# Minibinder design against a Bacteroidota polyketide cyclase / dehydrase and lipid transport protein

Target sequence: MIQYSVNIEVPLAMVWSHFHAKIEHPENFVPGVSDVQIKEKTDDHVIRSMHISMPDGTGATVVEQITHTPYKVRYLVIDHPVYSGYVDNIAEPVSEQVTNITYVMHWVNKQSGEPFTNEEIAKNAVLKTIAHILASVSGM

Starting binder: MIRFKISSADLEKQYLELLEKVIEIYARGRATPRMKRAFARLVKSWGSMNDDERQELLEEHAEILESQ

Modelled complex:
Amino acid sequence: MIQYSVNIEVPLAMVWSHFHAKIEHPENFVPGVSDVQIKEKTDDHVIRSMHISMPDGTGATVVEQITHTPYKVRYLVIDHPVYSGYVDNIAEPVSEQVTNITYVMHWVNKQSGEPFTNEEIAKNAVLKTIAHILASVSGM
Amino acid sequence: MIRFKISSADLEKQYLELLEKVIEIYARGRATPRMKRAFARLVKSWGSMNDDERQELLEEHAEILESQ
Repeated sequence: MIQYSVNIEVPLAMVWSHFHAKIEHPENFVPGVSDVQIKEKTDDHVIRSMHISMPDGTGATVVEQITHTPYKVRYLVIDHPVYSGYVDNIAEPVSEQVTNITYVMHWVNKQSGEPFTNEEIAKNAVLKTIAHILASVSGM
Repeated sequence: MIRFKISSADLEKQYLELLEKVIEIYARGRATPRMKRAFARLVKSWGSMNDDERQELLEEHAEILESQ
């Protein structure tokens, strides 16, 4: 399990809005993402397919069932050739103008049962998410 | 000429390093309005740029950071 947490000077409501934008447009937030397709969208969940490439040139198509509760979005892997598990994006208010963002990645290799442990990939995805949030509030 | 050309992988690495540095500046409350506007342009346009454009934009942003 990989976990990364940071405080940013952005109100909770704005962070939450960006978490929802990431569901349909992960290519703006997550390194290596392409071929994004929304296969199903209801009030309760989204089924999303996308291709993820890694820095080492490997890649795969992942299908996720995406759900949310205030203020957490869960990306549950429902189809991947190697991995099962989830990613969570969690927002918690620290103050009226400061929000804590926690990123949790718990992917496991389906055959070996061993966890995915590359923390740099997780950190880079979080850095891009935070950058997009900050860029969106800097126009004023 | 090749010694001035940065690979796509190295550009991405430099971009991520820049993001981390700027995010720390924001977190400490030290981002100026000019830095915020430059950062917003960088982030919003990065995905639509080719490698030459990305390299130029990183160089421009570095100059803004040094000029404050």

All structures and outcomes here are computed predictions, and none has been tested experimentally.

## K13R

With K13R in helix 1, predicted binding is essentially unchanged. Neither lysine nor arginine makes a lasting contact with the target here, and the swap preserves the charge. The starting design remains the parent sequence.

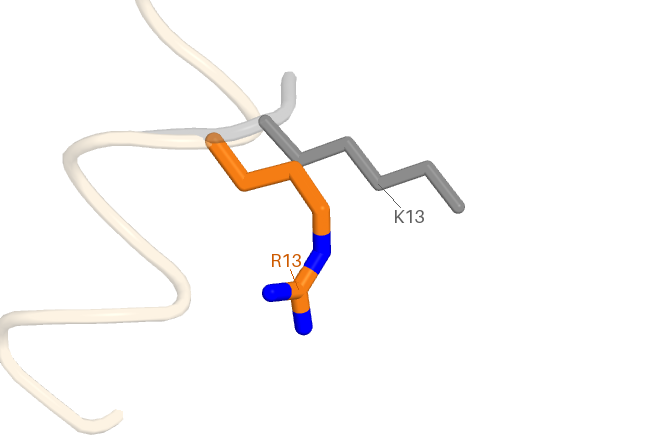
K13R has no target residue near enough to draw; close-ups show old side chains in gray, new ones in orange and target residues in blue. Here and below, any dashes link polar atoms that lie close in one sampled model; only those that persist from model to model count as bonds in the text.

## Y15D

Y15D, also in helix 1, is predicted to be strongly deleterious. The tyrosine rests against target K128, whereas the aspartate candidate cannot be placed reliably on the target. An acid might seem a natural partner for lysine, but the ring probably supplies packing or helix support that a short, charged side chain cannot. Y15 stays.

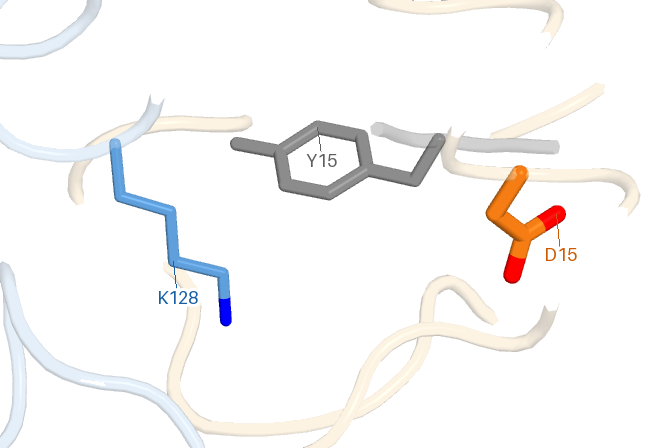
Y15D is laid onto the parent's pose beside target K128.

## E12L + L16I + K36A + A40P

The candidate with E12L + L16I + K36A + A40P comes out far behind in the prediction and is dropped. It has no dependable bound position, so only the old contacts offer clues. Binder E12 forms a salt bridge with target K128, which leucine cannot make, and binder L16 lies against target N124 and K128. In helix 2, K36 grazes target S138 and A40 meets target A135. Proline may distort that helix, though no single swap can be blamed.

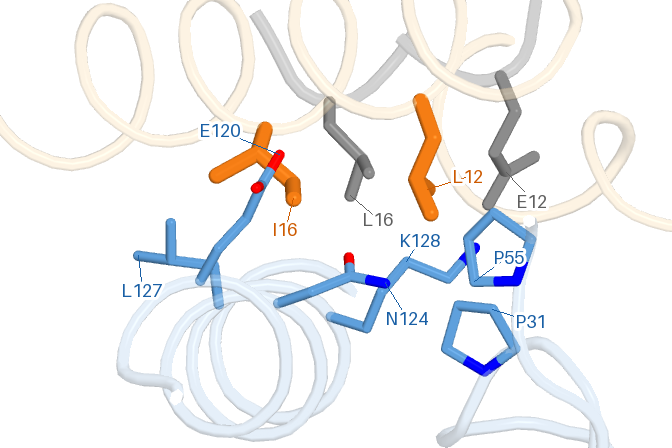
L16I and E12L are shown with target P31, P55, E120, N124, L127 and K128.

## D10E + K13R + I25V + K44L

Together, D10E + K13R + I25V + K44L are predicted to be neutral. The three helix 1 swaps are conservative and lie outside the interface. In helix 2, L44 touches target A135 just as lysine does, suggesting that the charge is dispensable. Binder K36 also settles against target S138, without evident benefit. The parent sequence stands.

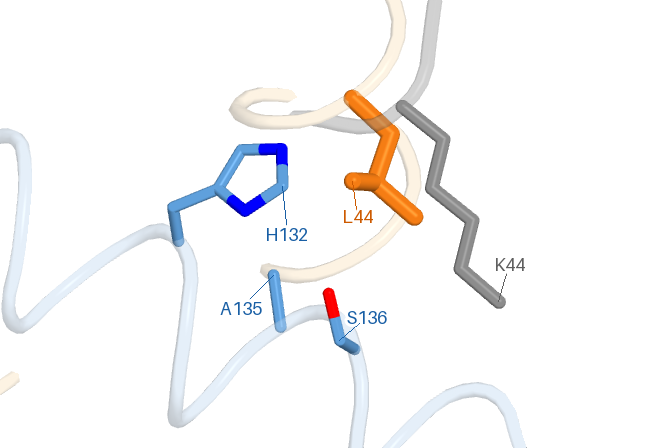
K44L appears with target H132, A135 and S136.

## L16V + E20F + I23V + K36Q

Predicted affinity falls sharply with L16V + E20F + I23V + K36Q, and none is kept. Binder V16 still reaches target N124 but loses K128. Binder F20 lies against target K123 and L127, yet cannot form glutamate's salt bridge to the lysine. The smaller V23 retains target L127 and I130, and Q36 remains marginal at target S138. Thinner packing along helix 1 and the lost charge pair are both plausible causes.

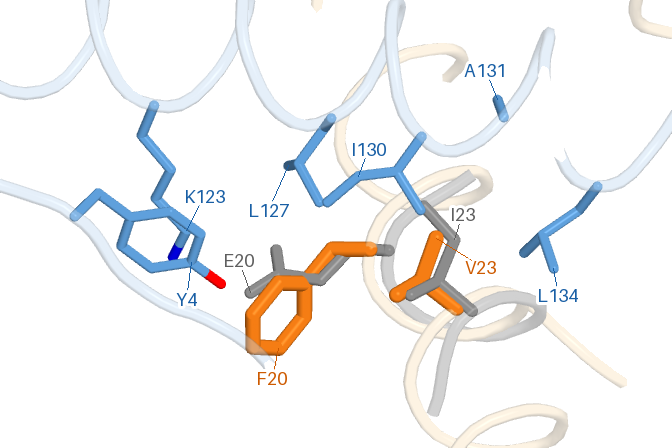
I23V and E20F are drawn among target Y4, K123, L127, I130, A131 and L134.

## L16I + L19W + K36L + R37Q

L16I + L19W + K36L + R37Q is computed to be highly unfavorable and is set aside. No reliable complex emerges. In the parent sequence, L19 fits against target K128 and A131, next to L16, while K36 and R37 have little or no contact. Tryptophan may be too large for such a close approach to the target helix, although the accompanying swaps could contribute.

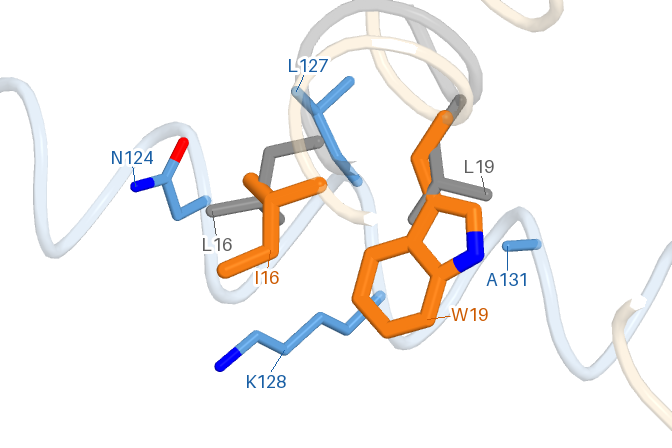
L19W and L16I are shown beside target N124, L127, K128 and A131.

## L16Y

L16Y improves predicted binding. From helix 1, tyrosine keeps leucine's contacts with target N124 and K128 and adds L127 on the same helix and P31 in a loop. The broader ring appears to span these two parts of the target, outweighing the loss of the binder E12 salt bridge and L19 contact with target K128. This candidate becomes the parent sequence.

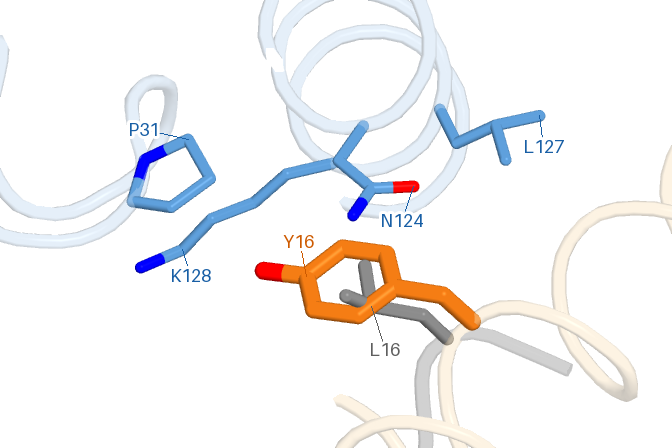
L16Y is shown with target P31, N124, L127 and K128.

## E20D

E20D leaves predicted affinity about where it was. Although shorter, aspartate preserves the salt bridge to target K123 and the contact with target L127, giving up only some packing against the lysine. Charge seems to matter more than length here. The parent sequence keeps E20.

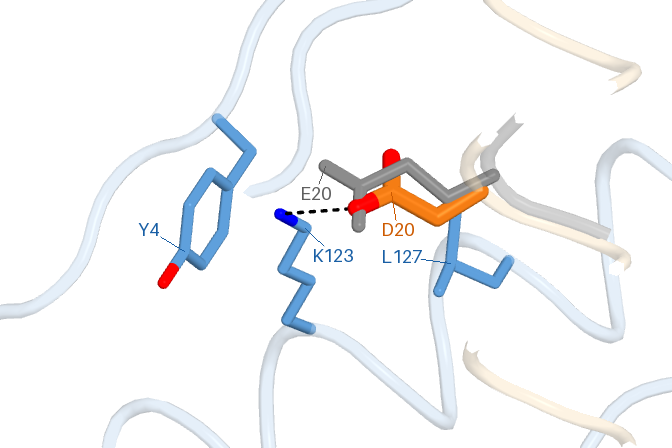
E20D appears beside target Y4, K123 and L127.

## K5P + A40K + K44F + A62Y

The combination K5P + A40K + K44F + A62Y comes out ahead in the prediction. In helix 2, K44 touches only target A135, while F44 covers H132, A135 and S136, a patch suited to a flat ring. Binder K40 trades alanine's contact with target A135 for a hydrogen bond to the backbone of target S138. Binder E20 loses its packing against target K123 but keeps the salt bridge.

P5, in a binder loop, and Y62, in helix 3, do not engage the target. The helix 2 swaps are therefore the likelier source of the gain, though neither is tested alone. All four enter the parent sequence.

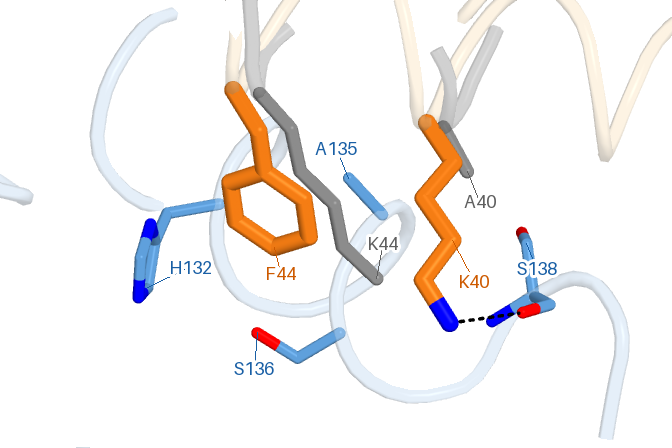
K44F and A40K are drawn with target H132, A135, S136 and S138.

## Y16R + L19I + Y26N + F39L

With Y16R + L19I + Y26N + F39L, predicted binding is greatly reduced. Binder R16 forms a salt bridge with target E120 and a hydrogen bond with N124, but loses all of tyrosine's packing. Binder N26 keeps target L134 and exchanges the S138 hydrogen bond for one to the backbone of target E9. Binder I19 still meets target A131, while L39 shifts from target A131 and A135 to L134. The new polar bonds apparently cannot make up for the lost aromatic rings, and the candidate is dropped.

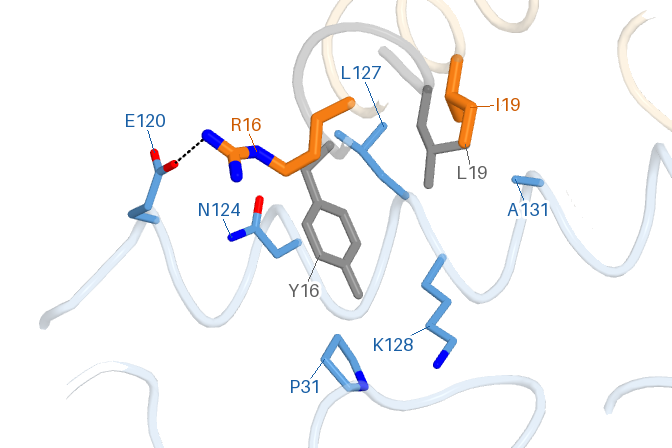
Y16R and L19I appear among target P31, E120, N124, L127, K128 and A131.

## E17R

E17R is predicted to be neutral and is not adopted. Despite being next to binder Y16, neither side chain holds a contact with the target, which probably explains why reversing the charge matters so little.

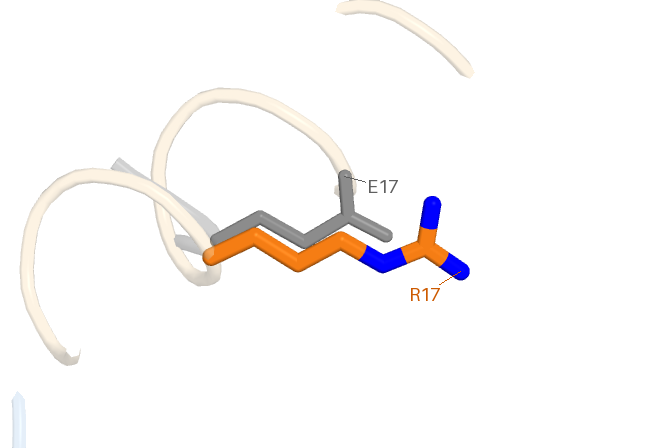
E17R is shown with no target residue close enough to draw.

## E20D in the F44 background

Applied to the current parent sequence, E20D comes out about level in the prediction. Both acids pair with target K123 and touch target L127, again suggesting that either length serves. E20 is retained.

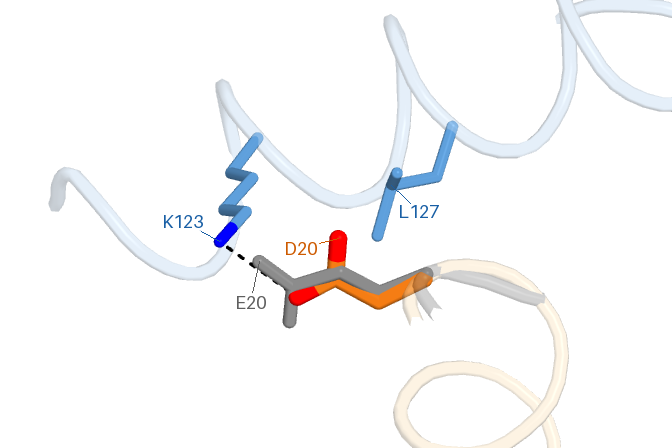
E20D is drawn with target K123 and L127.

## Y16H + E20G + Y26Q + F44R

Y16H + E20G + Y26Q + F44R is predicted to be severely deleterious and is discarded. Binder H16 keeps only target N124, G20 loses the salt bridge to target K123, and R44 merely brushes target A135. Binder Q26 retains target L134 but leaves S138, touching target I8 and hydrogen bonding to the backbone of N7 and E9.

The binder seems to shift: its K36 gains a salt bridge to target E9 and contact with M140, and its F39 reaches target L134, while its I23 and K40 lose target A131 and S138, respectively. The new contacts appear to be poor compensation for a weaker hold on the target helix.

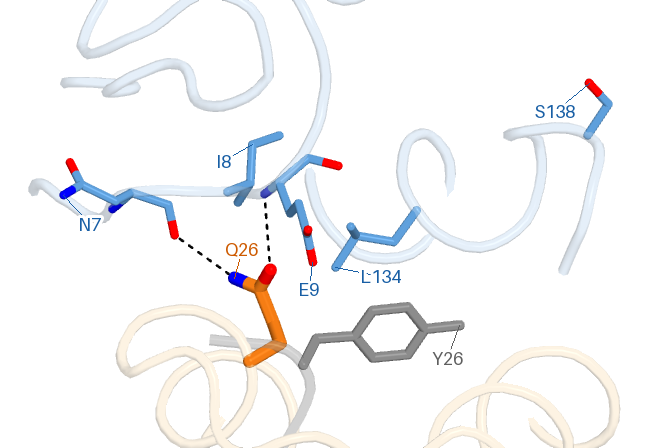
Y26Q is shown with target N7, I8, E9, L134 and S138.

## G47D

Predicted binding is effectively unchanged by G47D. Glycine in helix 2 makes no lasting target contact, whereas aspartate forms a salt bridge with target K128. Such a pair may gain little over leaving both charges in water, but the contacts alone do not explain the result. G47 stays.

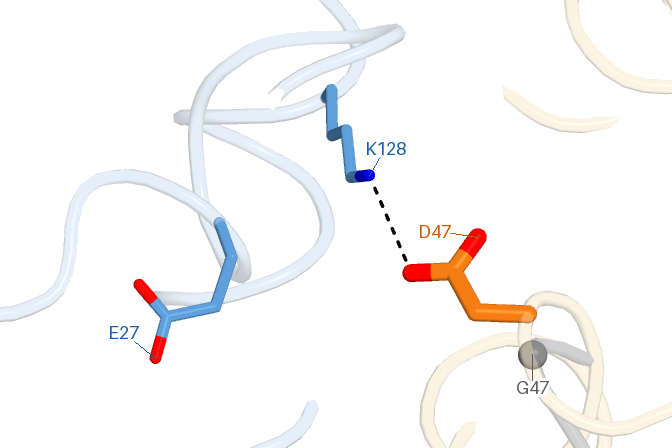
G47D appears with target E27 and K128.

## M1Q + E17R + M35L + K40A

M1Q + E17R + M35L + K40A is computed to be neutral, so the parent sequence stands. The first three swaps lie outside the interface. Binder A40 gives up the backbone hydrogen bond to target S138 and regains target A135. That bond thus seems dispensable, pointing indirectly to F44 as the main source of the earlier gain.

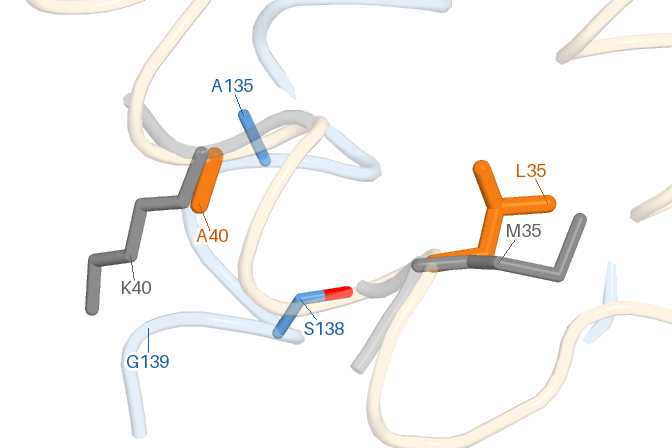
K40A and M35L are drawn with target A135, S138 and G139.

## L19I + E20D + A27I + K40Y

For L19I + E20D + A27I + K40Y, predicted affinity falls steeply. The candidate finds no trustworthy placement and is not kept. E20D is neutral alone, which casts suspicion on the others. In the parent sequence, L19 meets target A131, A27 skims target N7 and K40 bonds to target S138. Branching near the backbone or added bulk at these sites could prevent a close fit.

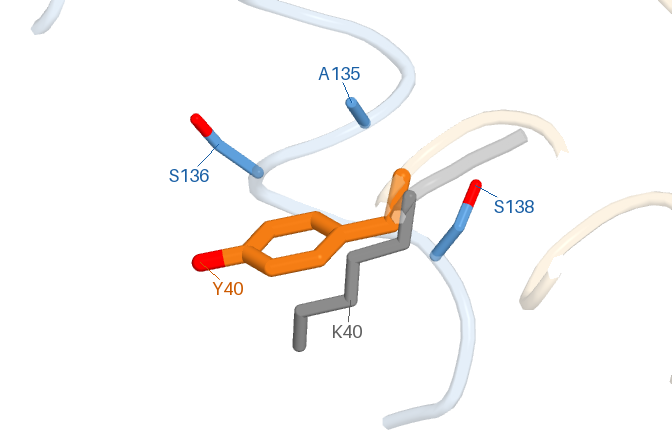
K40Y is laid onto the parent's pose beside target A135, S136 and S138.

## N50T

N50T makes no appreciable difference to predicted binding. Both small polar residues sit in a binder loop without engaging the target, and the swap is not carried forward.

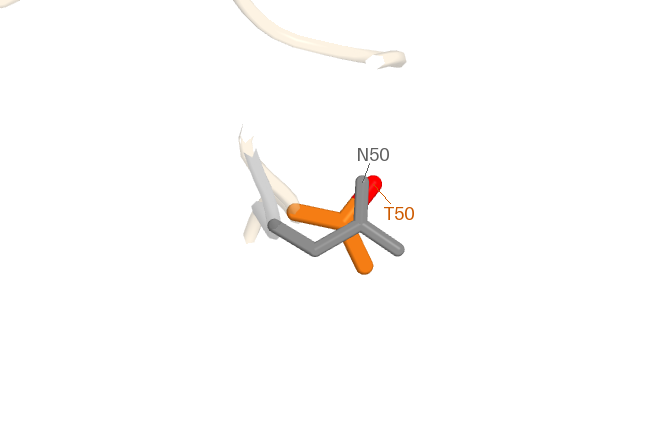
N50T is shown without target residues, as none is near enough.

## P5K + I6L + Y16I + F44E

P5K + I6L + Y16I + F44E finishes far behind the parent sequence in the prediction and is rejected. The loop swaps make no target contact. Binder I16 holds target N124 and K128 but loses P31 and L127, while E44 loses target H132 and S136 and scarcely reaches A135. Binder E12 and L19 regain target K128, and the K40 hydrogen bond moves to the backbone of target A135. Removing both rings probably causes the decline, though their shares cannot be separated.

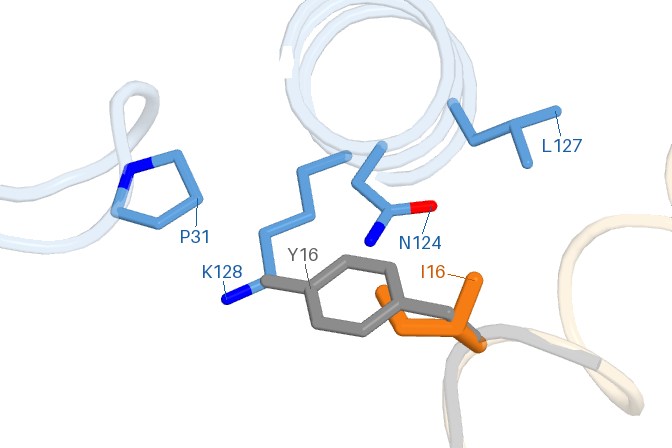
Y16I appears with target P31, N124, L127 and K128.

## K5P + L16Y + A40K + K44F + A62Y

The best design carries these five swaps. Its interface is modelled with confidence, and it comes out far ahead of the start in the prediction.

Final binder: MIRFPISSADLEKQYYELLEKVIEIYARGRATPRMKRAFKRLVFSWGSMNDDERQELLEEHYEILESQ

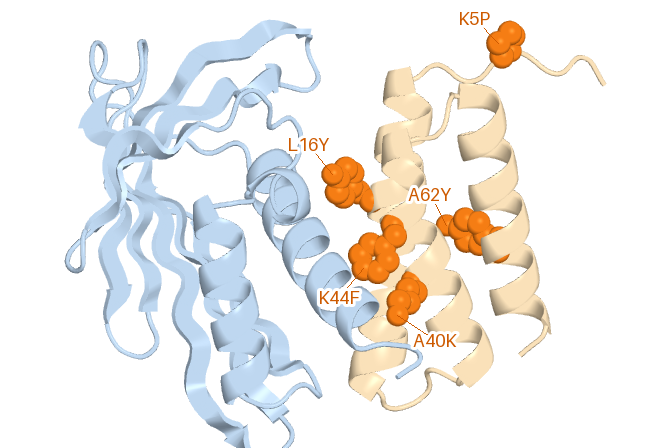
The whole final complex shows the target in pale blue, the binder in pale orange and side chains that differ from the start as orange spheres.

## What this target wants from a binder

The predictions favor two binder helices lying along the target helix from K123 to S136, with aromatic rings toward either end. The clearest preference is tyrosine at binder position 16, reaching target P31 and L127 as well as N124 and K128. Phenylalanine at 44, over target H132, A135 and S136, has less direct support.

Between them, binder L19, I23, F39 and V43 form a hydrophobic surface over target L127, I130, A131 and A135, while binder Y26 meets target L134 and hydrogen bonds to S138. These are sensible to preserve, although none is varied alone. Binder position 20 accepts either acid opposite target K123, and position 40 accepts lysine or alanine.

The predictions argue against aspartate at binder position 15. They also disfavor combinations that replace interface rings with smaller or charged residues, remove the acid at 20, reshape L19, or put proline or tyrosine at 40. Extra polar bonds and swaps away from the interface show no clear computed benefit, so broad, close packing deserves priority.